# Nanobody designs against a Chloroflexia glyoxalase-domain protein

The target is a glyoxalase/fosfomycin resistance/dioxygenase domain-containing protein from a Chloroflexia bacterium.

Target sequence, possibly a single domain: MKQFHHIGLPAENQETPIDGEFWVEGGKLWLTNPDHHPQRVEWLRYAPGHDRDPRFRDHPHICYEVDDIHTAVEGKTIVRPIGDMGDPPFALAAFTGEDGILVEYIQVTGKRRWFDAPLEG

Starting nanobody, numbered sequentially along the chain: EVKLVESGGGLVQPGGSLRLSCAASGSKFKLNAMGWYRQTPGKQRDLVADITRSGYTFYGDSVKGRFTISRDNTKNTVYLQMNSLKPEDTAVYYCYGDRYLSPVYWGQGTQVTVSS

All structures and binding effects described here are computed predictions, with no measurements behind them.

## Design 1: N32S + S54T

With N32S + S54T, computed binding goes down sharply from the starting nanobody. Originally, Asn32 in the binder's CDR1 touches target Gly83 and hydrogen-bonds to the backbone of target Asp84. Ser54 in CDR2 bonds to that same aspartate through both backbone and side chain. Serine shortens the first residue and threonine branches the second, but the new complex is too uncertain to show what either does. The starting nanobody remains the current lead.

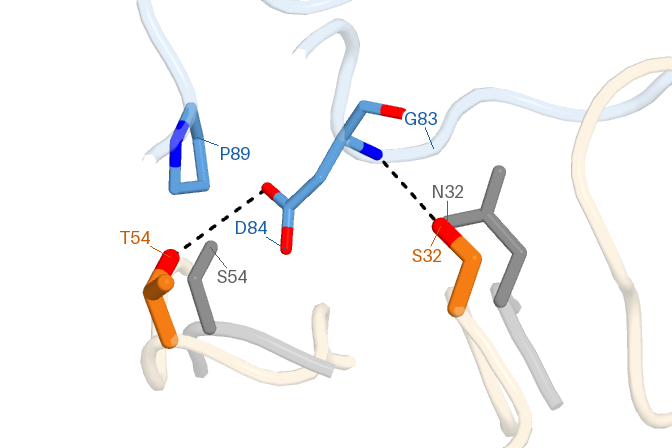
N32S and S54T beside target Gly83, Asp84 and Pro89, with old side chains in gray, new ones in orange and target residues in blue. Only one of the repeated predictions is pictured each time, with dashes for its possible hydrogen bonds; the description keeps to bonds found in a majority of the models.

## Design 2: Y56N + S102G

Y56N + S102G gives a predicted gain. In CDR2, Tyr56 lies against target Leu92; the smaller, polar asparagine keeps that contact and adds a hydrogen bond to target His70. In CDR3, Ser102 only grazes target Asp53, whereas glycine forms a backbone hydrogen bond to target Arg80, perhaps helped by its flexibility.

Elsewhere, binder Asp50 meets target Pro81, binder Arg53 forms a salt bridge with target Asp87, and the backbone of binder Thr57 bonds to target His70. Binder Tyr100 leaves target Gly26. Either substitution could drive the gain, and both pass into the current lead.

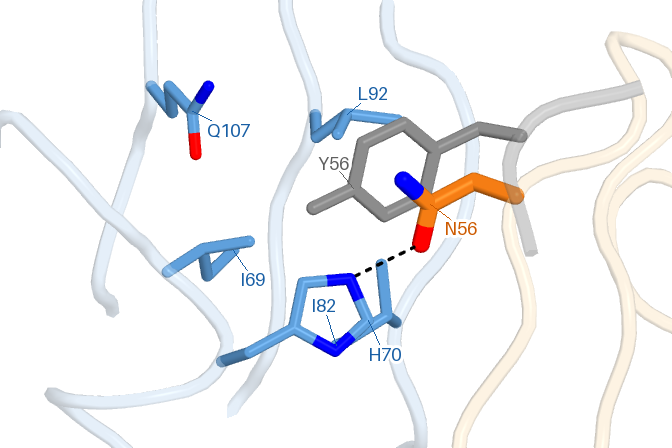
Y56N with target Ile69, His70, Ile82, Leu92 and Gln107.

## Design 3: N32S + F58Y

A large predicted loss follows N32S + F58Y. In the current lead, binder Asn32 rests against target Gly83 and Asp84 and bonds to the latter's backbone, while Phe58 in CDR2 touches target Ile82. The substitutions shorten one side chain and add a hydroxyl to the other. No reliable placement emerges, so contacts cannot explain the loss, and the pair is dropped.

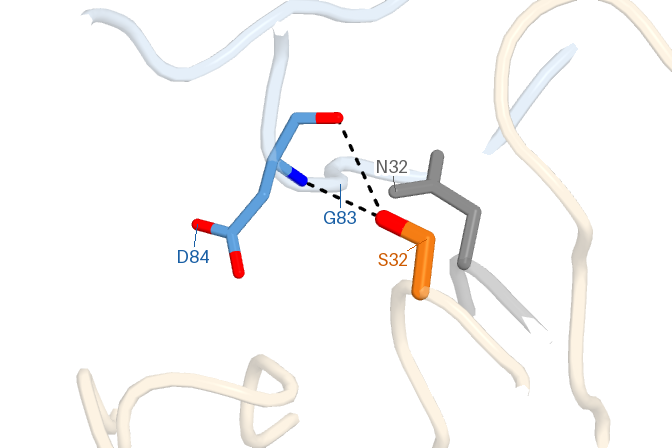
N32S next to target Gly83 and Asp84.

## Design 4: S54T + D98F

Computed binding goes down steeply with S54T + D98F. Binder Thr54 keeps a side-chain hydrogen bond to target Asp84 but lacks serine's backbone bond. In CDR3, phenylalanine trades the salt bridge between Asp98 and target Arg80 for nonpolar contact with target Arg80 and Pro81.

Binder Asp50, Thr52 and Asn56 also lose their links to target Pro81, Ile82 and His70, respectively. This wider loosening may matter as much as either local change. Neither substitution is kept.

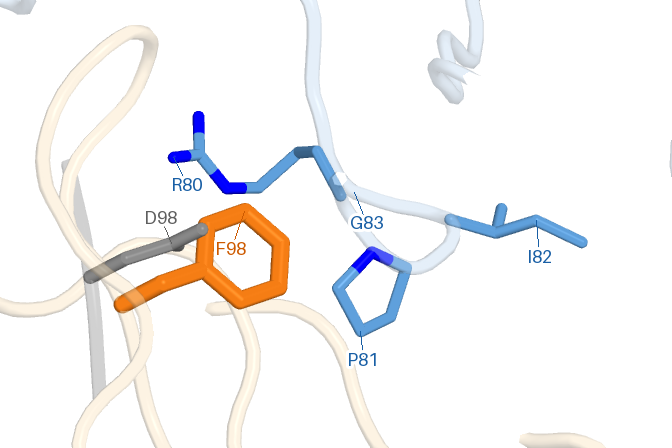
D98F beside target Arg80, Pro81, Ile82 and Gly83.

## Design 5: Y96D + R99S

For Y96D + R99S, both in CDR3, the result is a predicted loss. Binder Tyr96 lies against target Pro81, a natural partner for an aromatic ring, while aspartate finds no lasting contact. Binder Ser99 still touches target Gly26 and removes arginine's positive charge from beside target Lys28, but the backbone bond to target Arg80 disappears.

Binder Tyr100 gains contact with target Glu104, and binder Asn56 loses its bond to target His70. The lost contacts seem to outweigh any relief from repulsion, and the current lead stands.

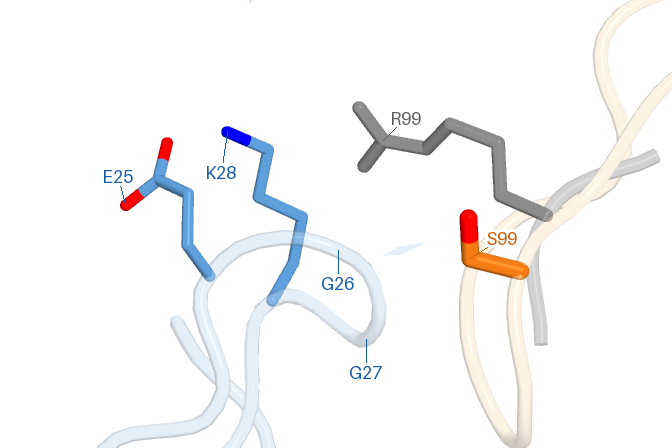
R99S near target Glu25, Gly26, Gly27 and Lys28.

## Design 6: R53V + S54Y

R53V + S54Y makes computed binding go down. In the current lead, both CDR2 residues hydrogen-bond to target Asp84, and binder Arg53 also reaches the target's Gly86 backbone and Asp87 carboxylate. The nanobody now sits differently: Val53 has no stable partner, and Tyr54 lies against target Val79 and Arg80, bonding to their backbones. A nonpolar residue followed by a bulky one probably suits the acidic patch poorly. Both are discarded.

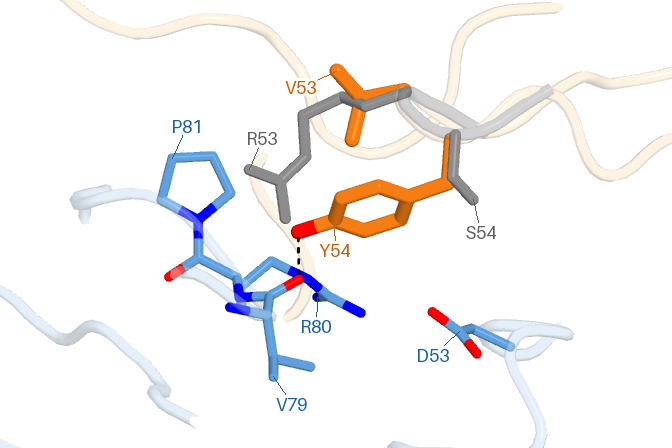
S54Y and R53V with target Asp53, Val79, Arg80 and Pro81, the old binder overlaid on the new pose.

## Design 7: S54G + G102F

S54G + G102F brings a large predicted loss. Glycine removes the binder hydroxyl that bonds to target Asp84. Phenylalanine adds a bulky ring where the binder's Gly102 backbone bonds to target Arg80. A missing bond or crowding could be responsible, but the modelled arrangement is too doubtful to tell. The current lead is unchanged.

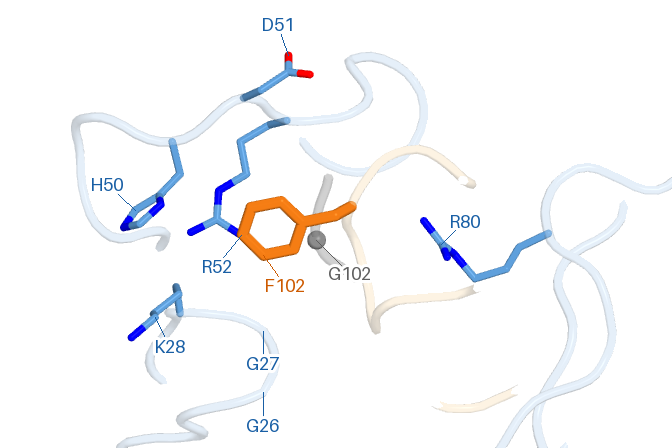
G102F among target Gly26, Gly27, Lys28, His50, Asp51, Arg52 and Arg80.

## Design 8: K28D + D98F

Computed binding stays about level with K28D + D98F. Binder position 28, in CDR1, has no persistent target contact with either charge. Binder Phe98 gives up the salt bridge to target Arg80 and settles against target Pro81 and Gly83. Binder Asp50, Arg53 and Thr57 lose their links to target Pro81, Gly86 and His70, respectively.

The ring's new contacts may compensate. In any case, this salt bridge appears dispensable here, so D98F alone does not readily explain design 4. The pair is not adopted.

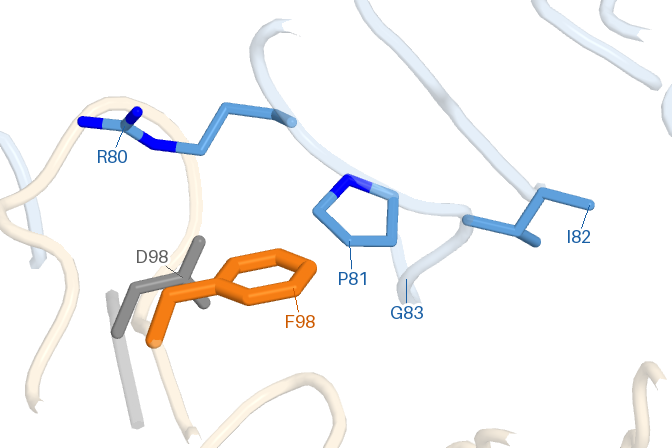
D98F with target Arg80, Pro81, Ile82 and Gly83.

## Design 9: R53S + N56V

The pair R53S + N56V produces a predicted loss. Binder Ser53 keeps the backbone bond to target Asp84 and adds one from its hydroxyl, but loses arginine's reach to target Gly86 and Asp87. Binder Val56 still touches target Leu92, yet its side chain cannot hydrogen-bond to target His70. Binder Asp50 also leaves target Pro81. The missing polar interactions are a plausible cause, and the current lead keeps both original residues.

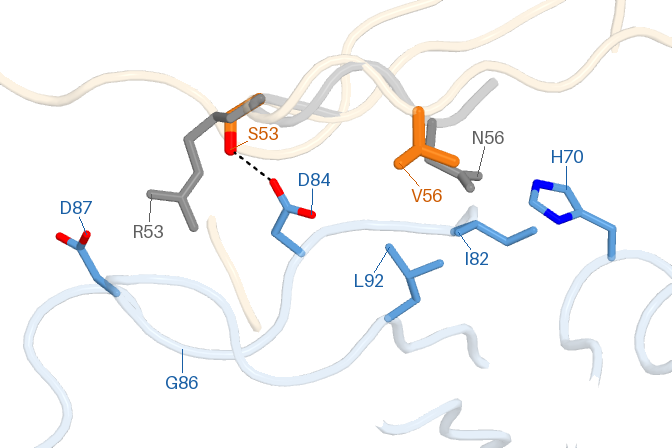
R53S and N56V with target His70, Ile82, Asp84, Gly86, Asp87 and Leu92.

## Design 10: N32S + F58Y + V104E

With N32S + F58Y + V104E, computed binding goes up sharply. Binder Ser32 retains the hydrogen bond to the target's Asp84 backbone and adds one between the two main chains. Binder Tyr58 keeps target Ile82 and extends to target Val73. In CDR3, Val104 merely touches target Arg80, whereas glutamate also forms a salt bridge with it, despite the nearby negative charge of target Asp53.

Design 3 differs only in lacking V104E, so the glutamate makes the difference in this combination, probably through that charge pairing. Whether the other two substitutions help is unresolved. All three enter the current lead.

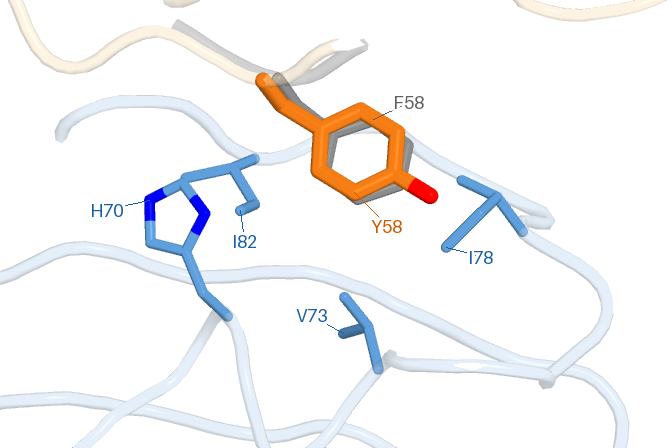
F58Y beside target His70, Val73, Ile78 and Ile82.

## Design 11: S54F + E104Q

S54F + E104Q results in a large predicted loss. Binder Ser54, which bonds to target Asp84 and now touches target Pro89, becomes a large ring with no hydroxyl. Glutamine preserves the shape of binder Glu104 but removes the charge that pairs with target Arg80. Either could be costly, although the complex cannot be modelled with enough certainty to check. Neither is retained.

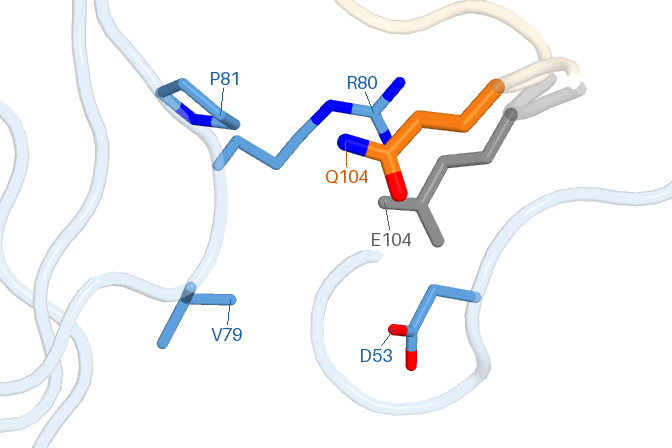
E104Q near target Asp53, Val79, Arg80 and Pro81.

## Design 12: S54E + Y96W + G102A

Computed binding goes down a long way with S54E + Y96W + G102A. Binder Glu54 still touches target Pro89 but loses both bonds to target Asp84, an unwelcoming neighbor for another carboxylate. Binder Trp96 meets target Pro81 as tyrosine does. Binder Ala102 keeps the backbone bond to target Arg80 and adds contact with target Gly27.

Binder Ser32, Tyr100 and Leu101 gain contacts, but framework Leu47 leaves target Ile78, and binder Tyr58 leaves target Val73 and Ile82. Glutamate is the likeliest cause, though it is not tested alone. The current lead holds.

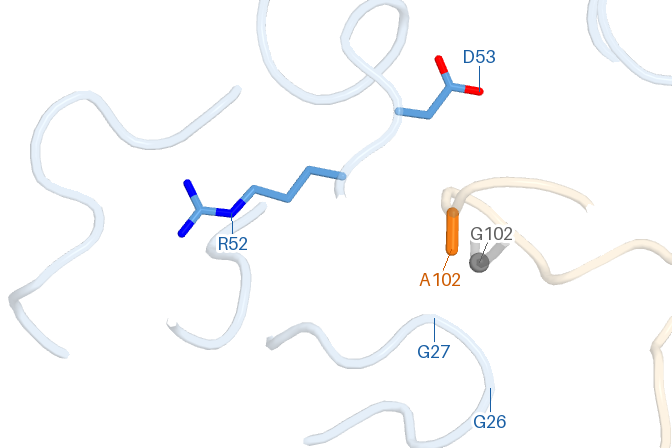
G102A with target Gly26, Gly27, Arg52 and Asp53.

## Design 13: D50G + G102A

D50G + G102A leaves computed binding essentially unchanged. Glycine removes the contact between Asp50 in CDR2 and target Pro81. Binder Ala102 again touches target Gly27 while preserving the backbone bond to target Arg80.

Binder Tyr100 gains target Glu104, and binder Leu101 gains target Leu44 and a backbone bond to target Tyr46. Against this, binder Leu47 and Tyr58 lose target Ile78 and Val73, respectively. Alanine seems tolerated, which shifts suspicion in design 12 toward its other substitutions. The current lead stays in place.

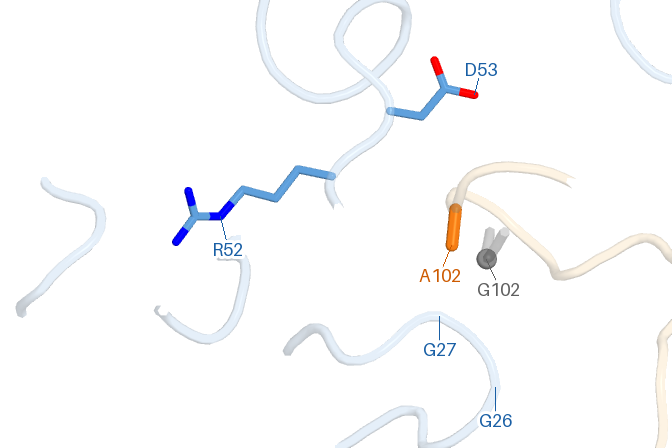
G102A beside target Gly26, Gly27, Arg52 and Asp53.

## Design 14: T57V + E104Y

A steep predicted loss accompanies T57V + E104Y. Thr57 in CDR2 bonds to target His70 through its backbone, which valine could in principle also do. Tyrosine at binder position 104 cannot form the salt bridge to target Arg80. That makes it the more obvious suspect, but there is no dependable model of the complex to confirm this. Both are set aside.

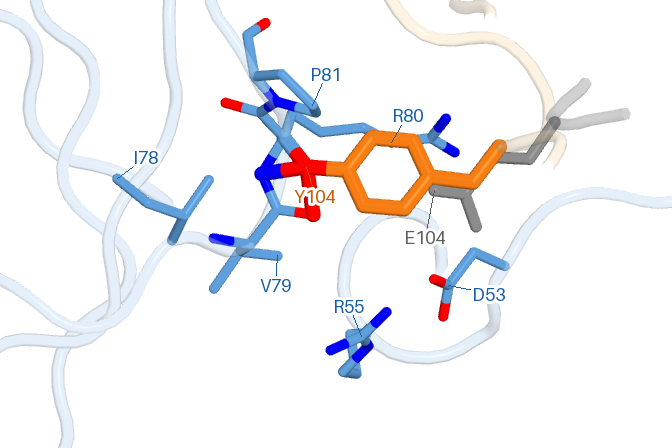
E104Y among target Asp53, Arg55, Ile78, Val79, Arg80 and Pro81.

## Design 15: A33N + Y100K

Under A33N + Y100K, computed binding goes down markedly. Ala33 in CDR1 only brushes target Pro81 to Gly83, and asparagine makes firmer contact with Gly83. Binder Tyr100 lies against target Met85, Ala93, Phe95 and Leu119 and hydrogen-bonds to target Glu104. Lysine keeps the first three, touches target Gly83 and bonds to the target's Pro81 backbone. However, it loses the Glu104 bond and puts positive charge near target Arg80.

Binder Leu101 and Pro103 gain contacts, but binder Ser32, Asn56 and Tyr58 each lose one. This largely hydrophobic site probably suits tyrosine better, and the pair is dropped.

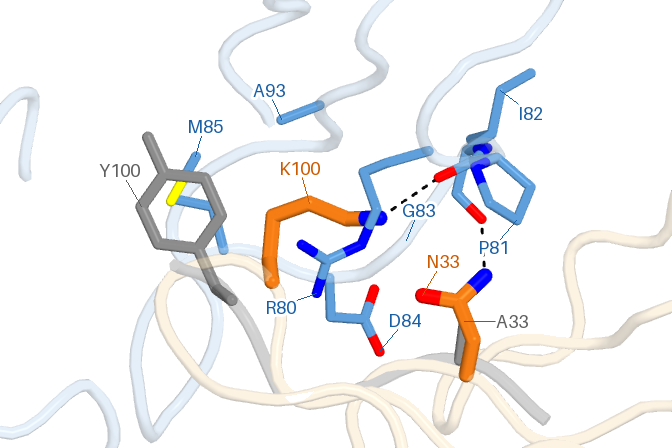
Y100K and A33N with target Arg80 through Met85 and Ala93.

## Design 16: L101H + P103Q + E104Q

The CDR3 substitutions L101H + P103Q + E104Q give a large predicted loss. Polar histidine replaces a leucine nestled against target Leu29, Leu31 and Phe95. Binder Pro103 only skims target Gly26, Asp51 and Arg80, but may stiffen the loop in a way glutamine cannot. E104Q again removes the charge facing target Arg80. The resulting placement is unreliable, so these explanations remain conjecture, and none of the three is kept.

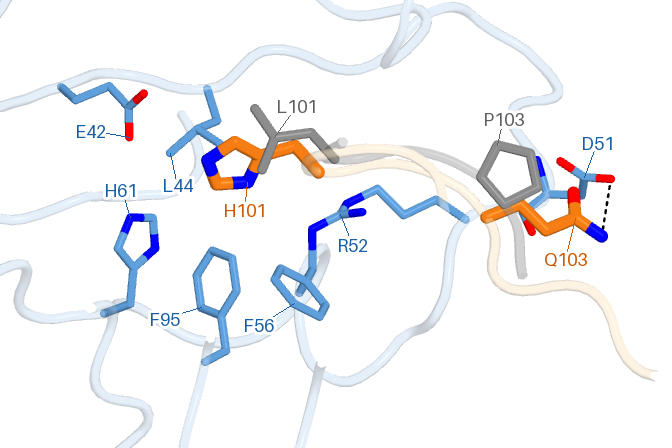
L101H and P103Q with target Glu42, Leu44, Asp51, Arg52, Phe56, His61 and Phe95.

## Design 17: S54T + R99F

S54T + R99F delivers a large predicted gain. Binder Thr54 preserves both of serine's bonds to target Asp84 and its contact with target Pro89. Binder Phe99 touches target Gly26, as arginine does, and restores the backbone bond to target Arg80 that the current lead lacks. Binder Thr52, Tyr58 and Tyr100 gain contact with target Leu92, Ile78 and Glu104, respectively.

The ring may seat CDR3 better, but the two substitutions cannot be separated. S54T also appears in the losses of designs 1 and 4, so its effect may depend on context. Both join the current lead.

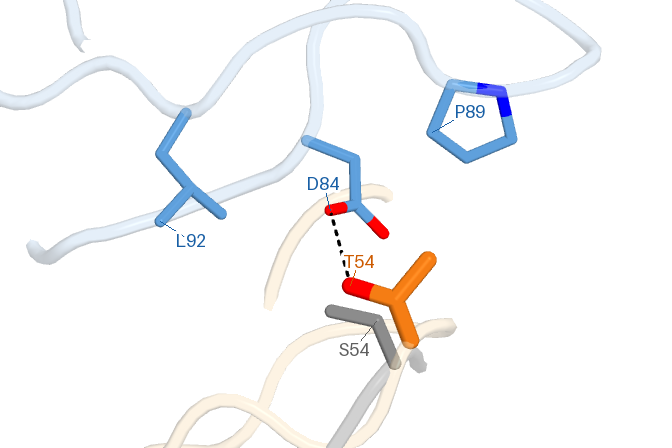
S54T with target Asp84, Pro89 and Leu92.

## The final design

Design 17 is the best overall, with a confidently modelled interface and a large predicted gain over the start. It carries N32S + S54T + Y56N + F58Y + R99F + S102G + V104E.

Final sequence: EVKLVESGGGLVQPGGSLRLSCAASGSKFKLSAMGWYRQTPGKQRDLVADITRTGNTYYGDSVKGRFTISRDNTKNTVYLQMNSLKPEDTAVYYCYGDFYLGPEYWGQGTQVTVSS

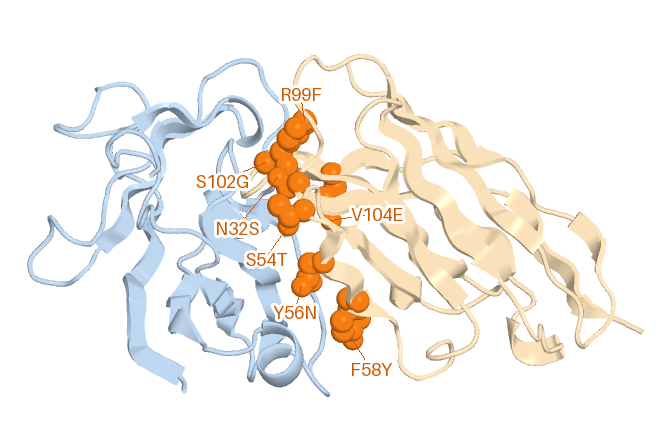
The whole final complex, with the target in pale blue, the binder in pale orange and side chains that differ from the start as orange spheres.

## What the target wants from a binder

The predictions favor polar partners around target Asp84: serine at binder position 32, a small hydroxyl-bearing residue at 54, and Arg53 reaching toward target Asp87. They also favor binder Asn56 for target His70, and an aromatic residue at 58 against target Val73, Ile78 and Ile82.

In CDR3, the best-supported choice is binder Glu104, which ends up forming salt bridges with both target Arg55 and Arg80. The backbones of binder Phe99 and Gly102 also hold target Arg80, and position 102 appears to accept alanine. Binder Tyr96 covers target Pro81, while binder Tyr100 and Leu101 occupy the hydrophobic surface around target Phe95. The aspartates at binder positions 50 and 98 look more replaceable.

The predictions disfavor combinations that put glycine, an acid or an aromatic ring at binder position 54, or that remove the charge at 53 or 104. The same goes for lysine at 100, histidine at 101 and phenylalanine at 102. Because every design changes several residues, these preferences are best read in the context of their neighbors.